# Side-chain swaps in a minibinder against a LacI-type HTH protein

A tryptophan on a β-strand was the most distinctive residue of the site, which also took in nearby helices and loops. The target was an HTH lacI-type domain-containing protein from Ciceribacter selenitireducens, possibly a single domain of it, and the binder was a 67-residue miniprotein. All structures and outcomes were computed from models of the interface, and none was measured.

Target sequence: MRPPFPLKDIALQSGLSLATVDRALHGRAHVARATALKIEAAIAELERQYAEARIGGRRLVIDVVMETPQRFSNAVRAAFEAELPGLRPASLSARFHVAETIAERNLLAILKSIRRRGSHGVVVWCPRHQRSRTRRPN

Starting binder: FLLFKFKKLGSAKNREFRERFFRAMEQFRDVLKKMLDSRPDEIDEEEKEELREAVSQLARALSDLLS

Co-folded model of the target and the binder:
């Protein structure tokens, strides 16, 4: 039976030598229970990683622009940093553009930069700018 | 004032996902508005958890909509 991953990858993931993995998967000799469990765990983890790679071809980026006191922008950043890495199977990251005040010229420069770099979405929270401007990020 | 704009990737079969996304955006806006309208010297743990949950719902809905 063919192993589900190259023996080298299983050895690296499990922390076992290539020879040990080879004996455990291809030999008929007895394999210690602890060794078998390490190999099983390594294969399960590789399966999870490969599934993420197939779906993680959809890496999404959003930009968050906030004109708020630092305490509030720090809380929002912390919430995104806590929650985004746990998303599966897709991957979403956030770029933050925050300051307690943002002059209108600087806001426009930020939005132009976002359009130039590309973004899947832009959230703008600028309460001191009464008129909203609809923008397409690309 | 909260303004957002997202790249359109929708199709007819994604209508339910678009509705969930807009509800999540509304909840996120309401949480942020409540936090900014209040004048707390510090953000308490209940507010942080409410924000974290709103961000989680928004991020998951966005991932589903855009993937």
């Amino acid at each position: 039976m063919r192993p589900p991953f190259p023996l080298k990858d299983i050895a690296l993931q499990s922390g076992l030598s290539l020879a040990t993995v080879d004996r455990a998967l291809h030999g008929r000799a007895h394999v210690a229970r602890a060794t078998a469990l390490k190999i099983e765990a390594a294969i399960a983890e590789l399966e999870r990683q490969y599934a993420e790679a197939r779906i993680g071809g959809r890496r999404l980026v959003i930009d968050v622009v906030m004109e708020t006191p630092q305490r509030f922008s720090n809380a929002v950043r912390a919430a995104f940093e806590a929650e985004l890495p746990g998303l599966r199977p897709a991957s979403l990251s956030a770029r933050f553009h925050v300051a307690e005040t943002i002059a209108e010229r600087n806001l426009l420069a930020i939005l132009k930069s976002i359009r130039r770099r590309g973004s899947h979405g832009v959230v703008v929270w600028c309460p001191r700018h009464q008129r909203s401007r609809t923008r397409r990020p690309n | 004032f909260l303004l957002f704009k997202f790249k359109k990737l929708g199709s007819a079969k994604n209508r339910e996902f678009r509705e969930r996304f807009f509800r999540a955006m509304e909840q996120f806006r309401d949480v942020l508005k409540k936090m900014l309208d209040s004048r707390p010297d510090e953000i308490d743990e209940e507010e942080k958890e409410e924000l974290r949950e709103a961000v989680s719902q928004l991020a998951r809905a966005l991932s589903d909509l855009l993937s």

In the starting model, the binder's N-terminal strand paired with the target strand that carries W125. Its first helix lay against target F72, F80 and W125, and its second ran along the target helix from A75 to E83 and on toward L87 and L92. Every swap was made in the binder. Each variant was built on and compared with the template, the best design up to that point.

Variant 1. Swapping F to L at position 1 and V to A at position 55 gave a design that ranked lower, and the template was kept. Binder F1 had made a backbone hydrogen bond with target C126, while V55, in the second helix, had rested against target A79, F80 and E83. The variant could not be placed reliably on the target. Alanine would fill less of the space beside F80, a plausible cost, but the two swaps were not separated.

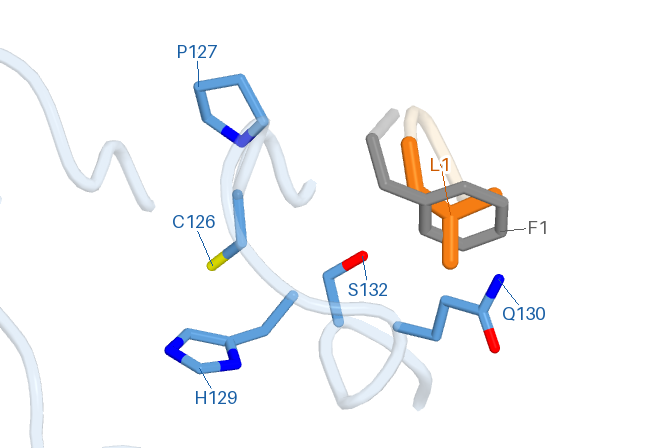
F to L at binder position 1 near target C126, P127 and H129, with the old side chain in gray, the new one in orange and target residues in blue. Each close-up shows one of several predicted models, with close polar atoms joined by dashes; a bond that most other predictions lack is treated as absent in the text.

Variant 2. With L to I at position 3 and M to Y at position 35, the design scored below the template and was dropped. Binder L3 had paired through its backbone with target V124, and M35, in the first helix, had leaned on target F72. No dependable model of the complex emerged. Isoleucine usually suits a strand, so the rigid tyrosine in place of a flexible methionine was the likelier problem, though this was only an inference.

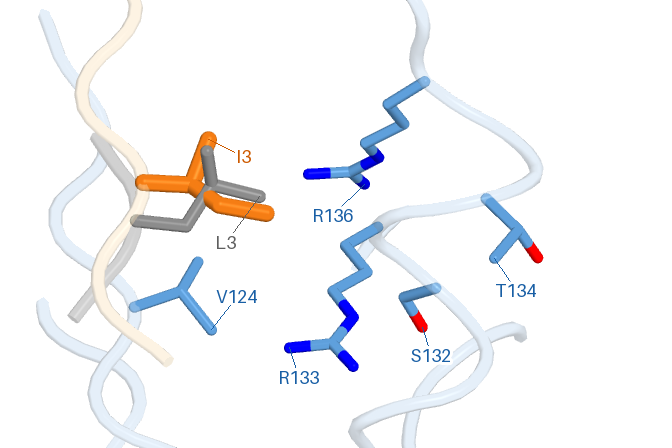
L to I at binder position 3, with target V124, R133 and R136.

Variant 3. F to M at position 1 and L to M at position 32 made predicted binding stronger, and this became the template. Binder F1 had been hydrogen-bonded to the backbone of target C126, whereas M1 only grazed that residue and others nearby, including V124 and H129. In the first helix, M32 met target W125 as the leucine had, and binder P40 lost its hold on target F72. Methionine can bend to fit an aromatic ring, but the contacts did not explain the gain.

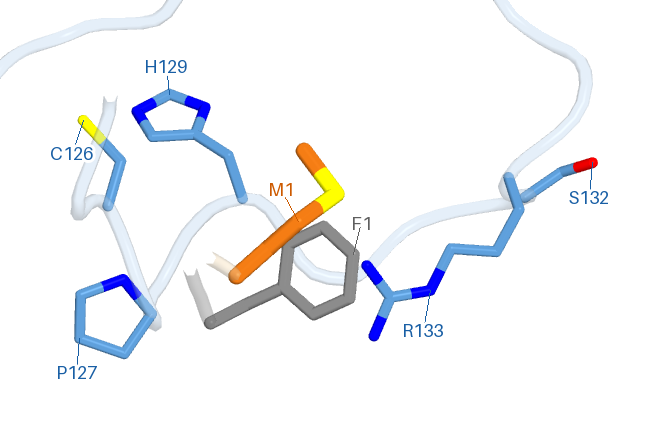
F to M at binder position 1, with target C126, P127 and H129.

Variant 4. The pair M to V at position 35 and L to Y at position 51 ranked far lower and was discarded. Binder M35 had touched target F72, and L51, in the second helix, had sat against target A75, V76 and A79. The variant's placement was uncertain. Valine has less reach than methionine and suits helices less well, while tyrosine brings bulk and a hydroxyl to a patch of small nonpolar residues. Either could have spoiled the fit.

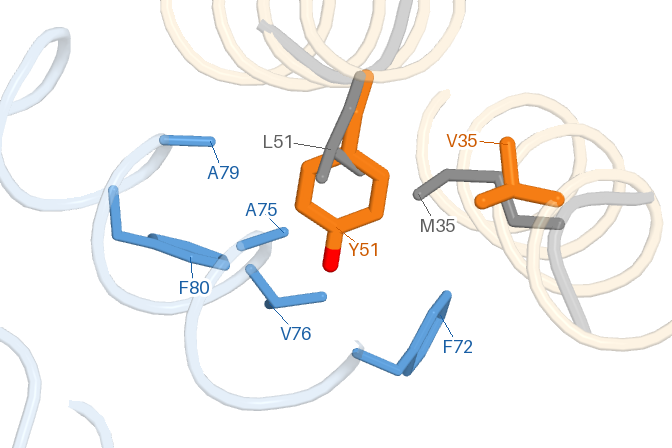
L to Y at binder position 51 and M to V at position 35, overlaid on the earlier design's pose, with target F72, A75, V76 and A79.

Variant 5. Four swaps came together, L to Y at position 2, L to V at position 3, A to L at position 59 and R to Q at position 60, and the result scored above the template and replaced it. On the binder strand, Y2 kept the contact with target W125, and V3 added side-chain packing to the existing backbone bond with target V124. In the second helix, L59 reached target F80 and L84 as well as the L87 that alanine had touched. Q60, like the arginine before it, only brushed target L87. The added nonpolar contact may have helped, but no single swap could be credited.

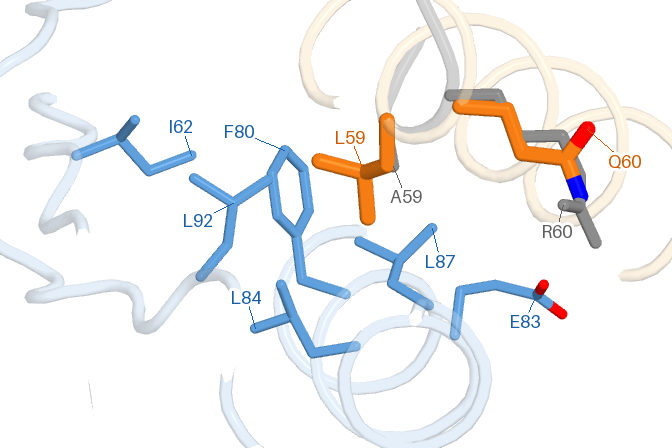
A to L at binder position 59 and R to Q at position 60, with target F80, L84 and L87.

Variant 6. After Y to W at position 2, K to N at position 5, L to Q at position 51 and R to F at position 52, predicted binding was far weaker, and the template stood. Binder Y2 had lain against target W125, K5 had paired with the backbone of target V122, L51 had covered target A75 and V76, and R52 had formed a salt bridge with target E83. No trustworthy arrangement was found for the variant. Asparagine favors strands poorly, glutamine put a polar group on a nonpolar patch, and phenylalanine cannot form a salt bridge, so several causes were possible.

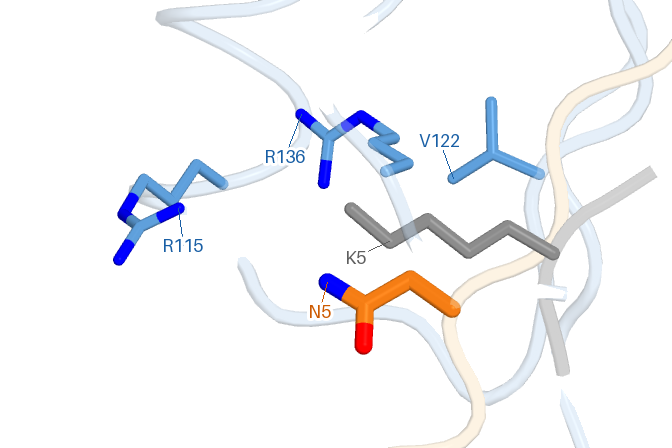
K to N at binder position 5, with target R115, V122 and R136.

Variant 7. R to A at position 52 with L to V at position 65 scored far below the template and was not kept. Binder R52 had both packed against target E83 and paired with its charge, whereas A52 made only glancing contact with target A79 and E83. Position 65 had no lasting contact with the target in either form. Loss of the long, positive side chain was the more direct explanation, although valine might also have destabilized the end of the helix.

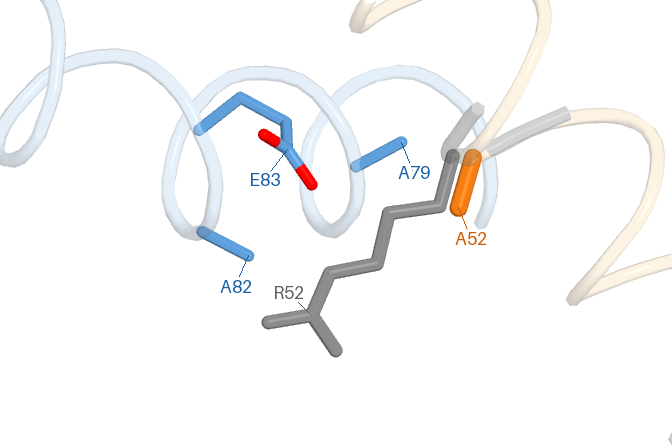
R to A at binder position 52, with target A79, A82 and E83.

Variant 8. The design carrying L to E at position 36 and S to V at position 63 ranked higher and became the template. In the first helix, L36 had made nonpolar contact with target F72 and W125, and E36 instead formed a hydrogen bond to W125, whose ring NH is a natural partner for a carboxylate. In the second helix, S63 had scarcely reached target L87, but V63 settled among target L87, A90 and L92. Binder F28 also gained contact with target F80, and binder L59 with target L92. Both swaps suited their surroundings, and their shares of the gain were unknown.

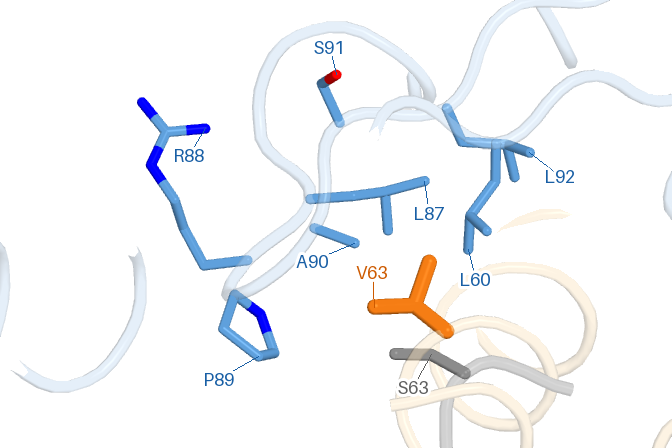
S to V at binder position 63, with target L87, A90 and L92.

Variant 9. V to F at position 3 and E to K at position 42 left the ranking about level, so the template stayed. Binder F3 still touched target V124 but lacked the backbone bond that V3 had made. In the loop between the helices, K42 gave up the faint contact of E42 with target R71. Elsewhere, binder R52 gained contact with target A79, and binder L66 a backbone hydrogen bond to target R58. These gains and losses may have cancelled.

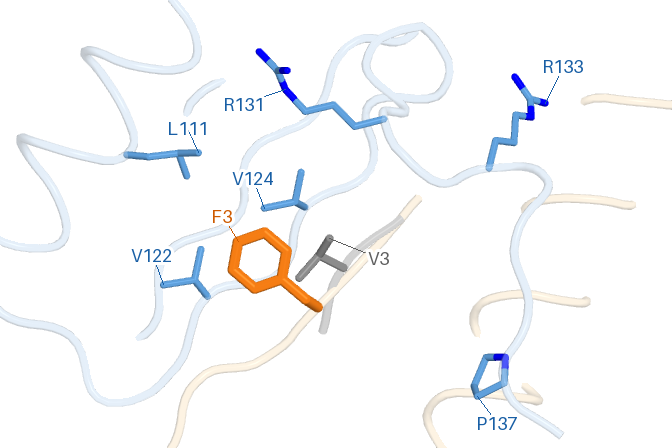
V to F at binder position 3, with target V122, V124 and R133.

Variant 10. A lone swap, F to W at position 4, weakened predicted binding and was set aside. Binder F4 had lain against target V123 and W125 and made a backbone bond with target N138. W4 kept only the V123 contact. The larger ring apparently could not occupy the same space beside W125, so more aromatic surface did not mean a better fit.

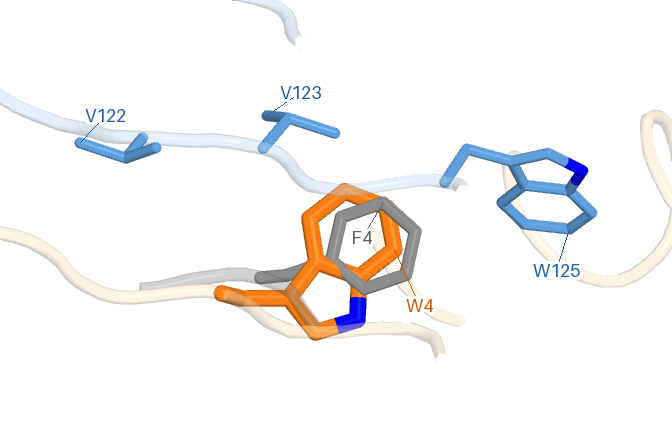
F to W at binder position 4, with target V122, V123 and W125.

Variant 11. Combining V to A at position 3, K to A at position 7, L to Y at position 9 and F to R at position 28 produced a far lower rank, and none of these was carried forward. Binder V3 and K7 had each made backbone and packing contacts, with target V124 and H120 respectively. L9 had no regular partner on the target, and F28, in the first helix, had met target F80. The variant gave no reliable complex. A charge in place of that aromatic contact was a likely cost, as was trimming side chains along the paired strand.

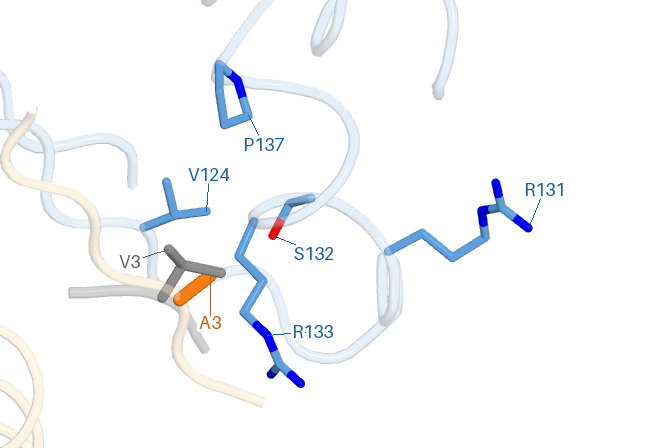
V to A at binder position 3, with target V124, R131 and R133.

Variant 12. On its own, L to G at position 59 scored above the template and took its place. Binder L59 had contacted target F80, L84, L87 and L92, while G59 only skimmed the last two. Binder R52 shifted its packing from target A82 to A79, and binder S56 lost a hydrogen bond to target E83. The contacts did not account for the gain, and glycine is usually unfavorable in a helix. Removing the side chain may have let the helix sit more comfortably, which would suggest that other swaps had carried variant 5.

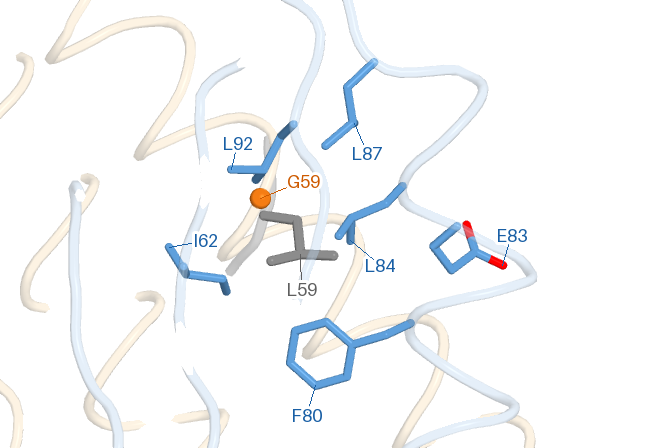
L to G at binder position 59, with target F80, L84, L87 and L92.

Variant 13. Predicted binding was weaker with K to E at position 34 and V to A at position 55, and the template was retained. Position 34, in the first helix, did not engage the target before or after. Binder A55 kept the contacts with target A79 and F80 but lost that with E83. More distant contacts also went: binder M1 with target V124, binder M32 with target F72, and the hydrogen bond from binder E36 to target W125. Alanine at 55 had now appeared in two lower-ranked variants, which pointed toward valine without isolating it.

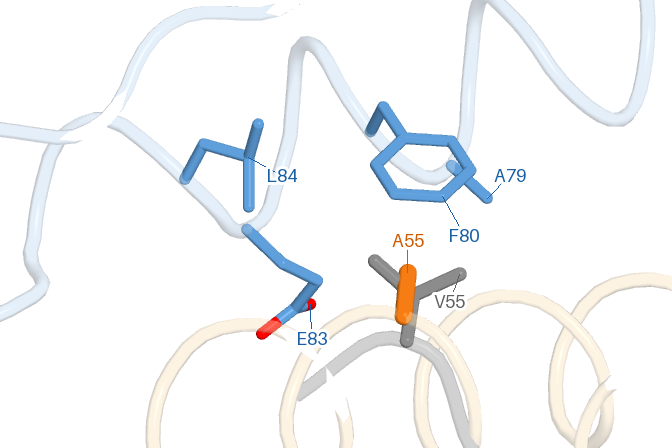
V to A at binder position 55, with target A79, F80 and E83.

Variant 14. M to L at position 1 and P to A at position 40 scored about even with the template, which was kept. In the template, binder M1 lay against target V124 and H129 and bonded to the backbone of C126. L1 kept these, added packing with target C126 and R131, and made a backbone bond with H129. Loop position 40 stayed at the fringe of target R71. The extra contacts brought no net gain, and this tolerance of leucine cast further suspicion on the alanine in variant 1.

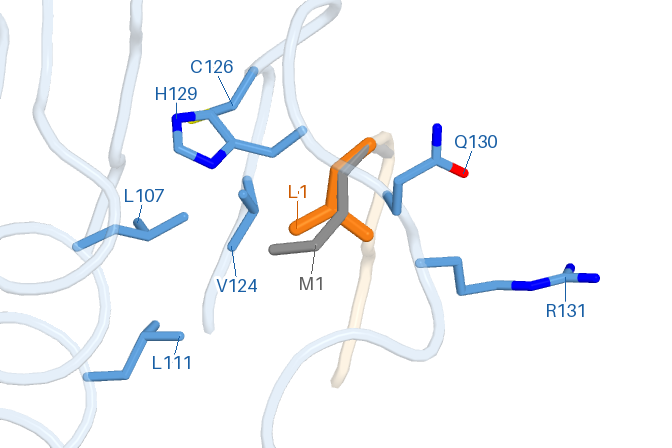
M to L at binder position 1, with target V124, C126, H129 and R131.

Variant 15. I to V at position 43 together with D to N at position 64 ranked below the template and was dropped. Binder I43, in the loop between the helices, had rested on target F72, but the shorter V43 met target A75 instead. N64 lost the slight contact of D64 with target R88, along with the negative charge. Binder Q60 also lost a hydrogen bond to the R88 backbone, and binder M1 its contact with target V124. Poorer cover of F72 or a looser hold near R88 could each have contributed.

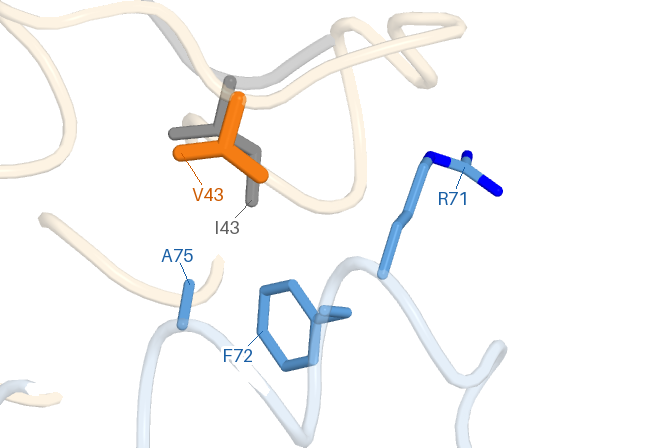
I to V at binder position 43, with target R71, F72 and A75.

Variant 16. With M to L at position 1 and Y to E at position 2, predicted binding was essentially unchanged, and the template remained. Binder L1 again added packing with target C126 and a backbone bond with target H129. E2 kept the contact with target W125 but lost the one Y2 had made with P127. Position 2 therefore seemed not to require an aromatic ring, at least beside leucine.

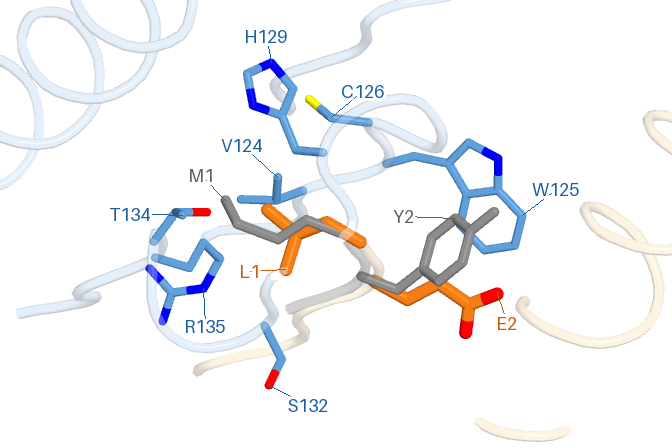
M to L at binder position 1 and Y to E at position 2, with target V124, W125, C126 and H129.

The best design was variant 12, which also carried the swaps of variants 3, 5 and 8, with glycine superseding leucine at position 59. It ranked far higher than the start, and its interface was predicted with confidence.

Final binder: MYVFKFKKLGSAKNREFRERFFRAMEQFRDVMKKMEDSRPDEIDEEEKEELREAVSQLGQALVDLLS

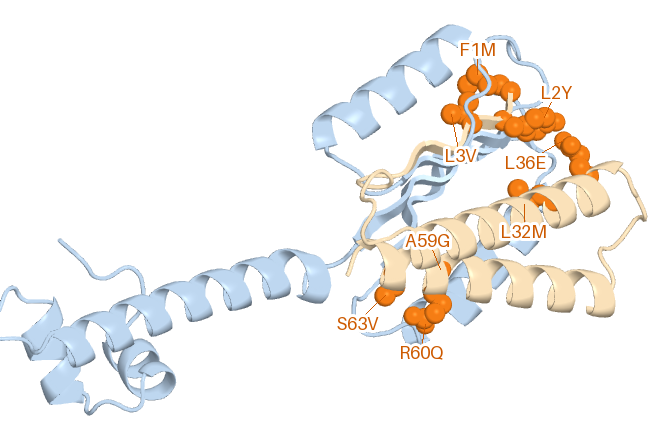
The final complex, with the target in pale blue, the binder in pale orange and side chains that differ from the start as orange spheres.

The predictions favored a binder whose positions 1, 3, 5 and 7 paired through the backbone with target C126, V124, V122 and H120. Methionine or leucine served at position 1, and positions 2 and 3 allowed some variety. Position 4 preferred phenylalanine to tryptophan beside target V123 and W125. Around target F72, F80 and W125, the best model used nonpolar F28, M32, M35 and I43, with E36 supplying a hydrogen bond to W125.

Along the second helix, the predictions favored medium-sized aliphatic side chains at binder positions 51 and 55, a long positive one at 52 facing target E83, glycine over leucine at 59, and a small nonpolar one at 63 among target L87, A90 and L92. The changes to avoid were those seen in lower-ranked designs: tryptophan at 4, a charge at 28, tyrosine or valine at 35, bulky or polar residues at 51, loss of the arginine at 52, and shorter side chains at 43 or 55. Only the preferences at positions 4 and 59 rested on single swaps, and the rest were inferred from swaps made in combination.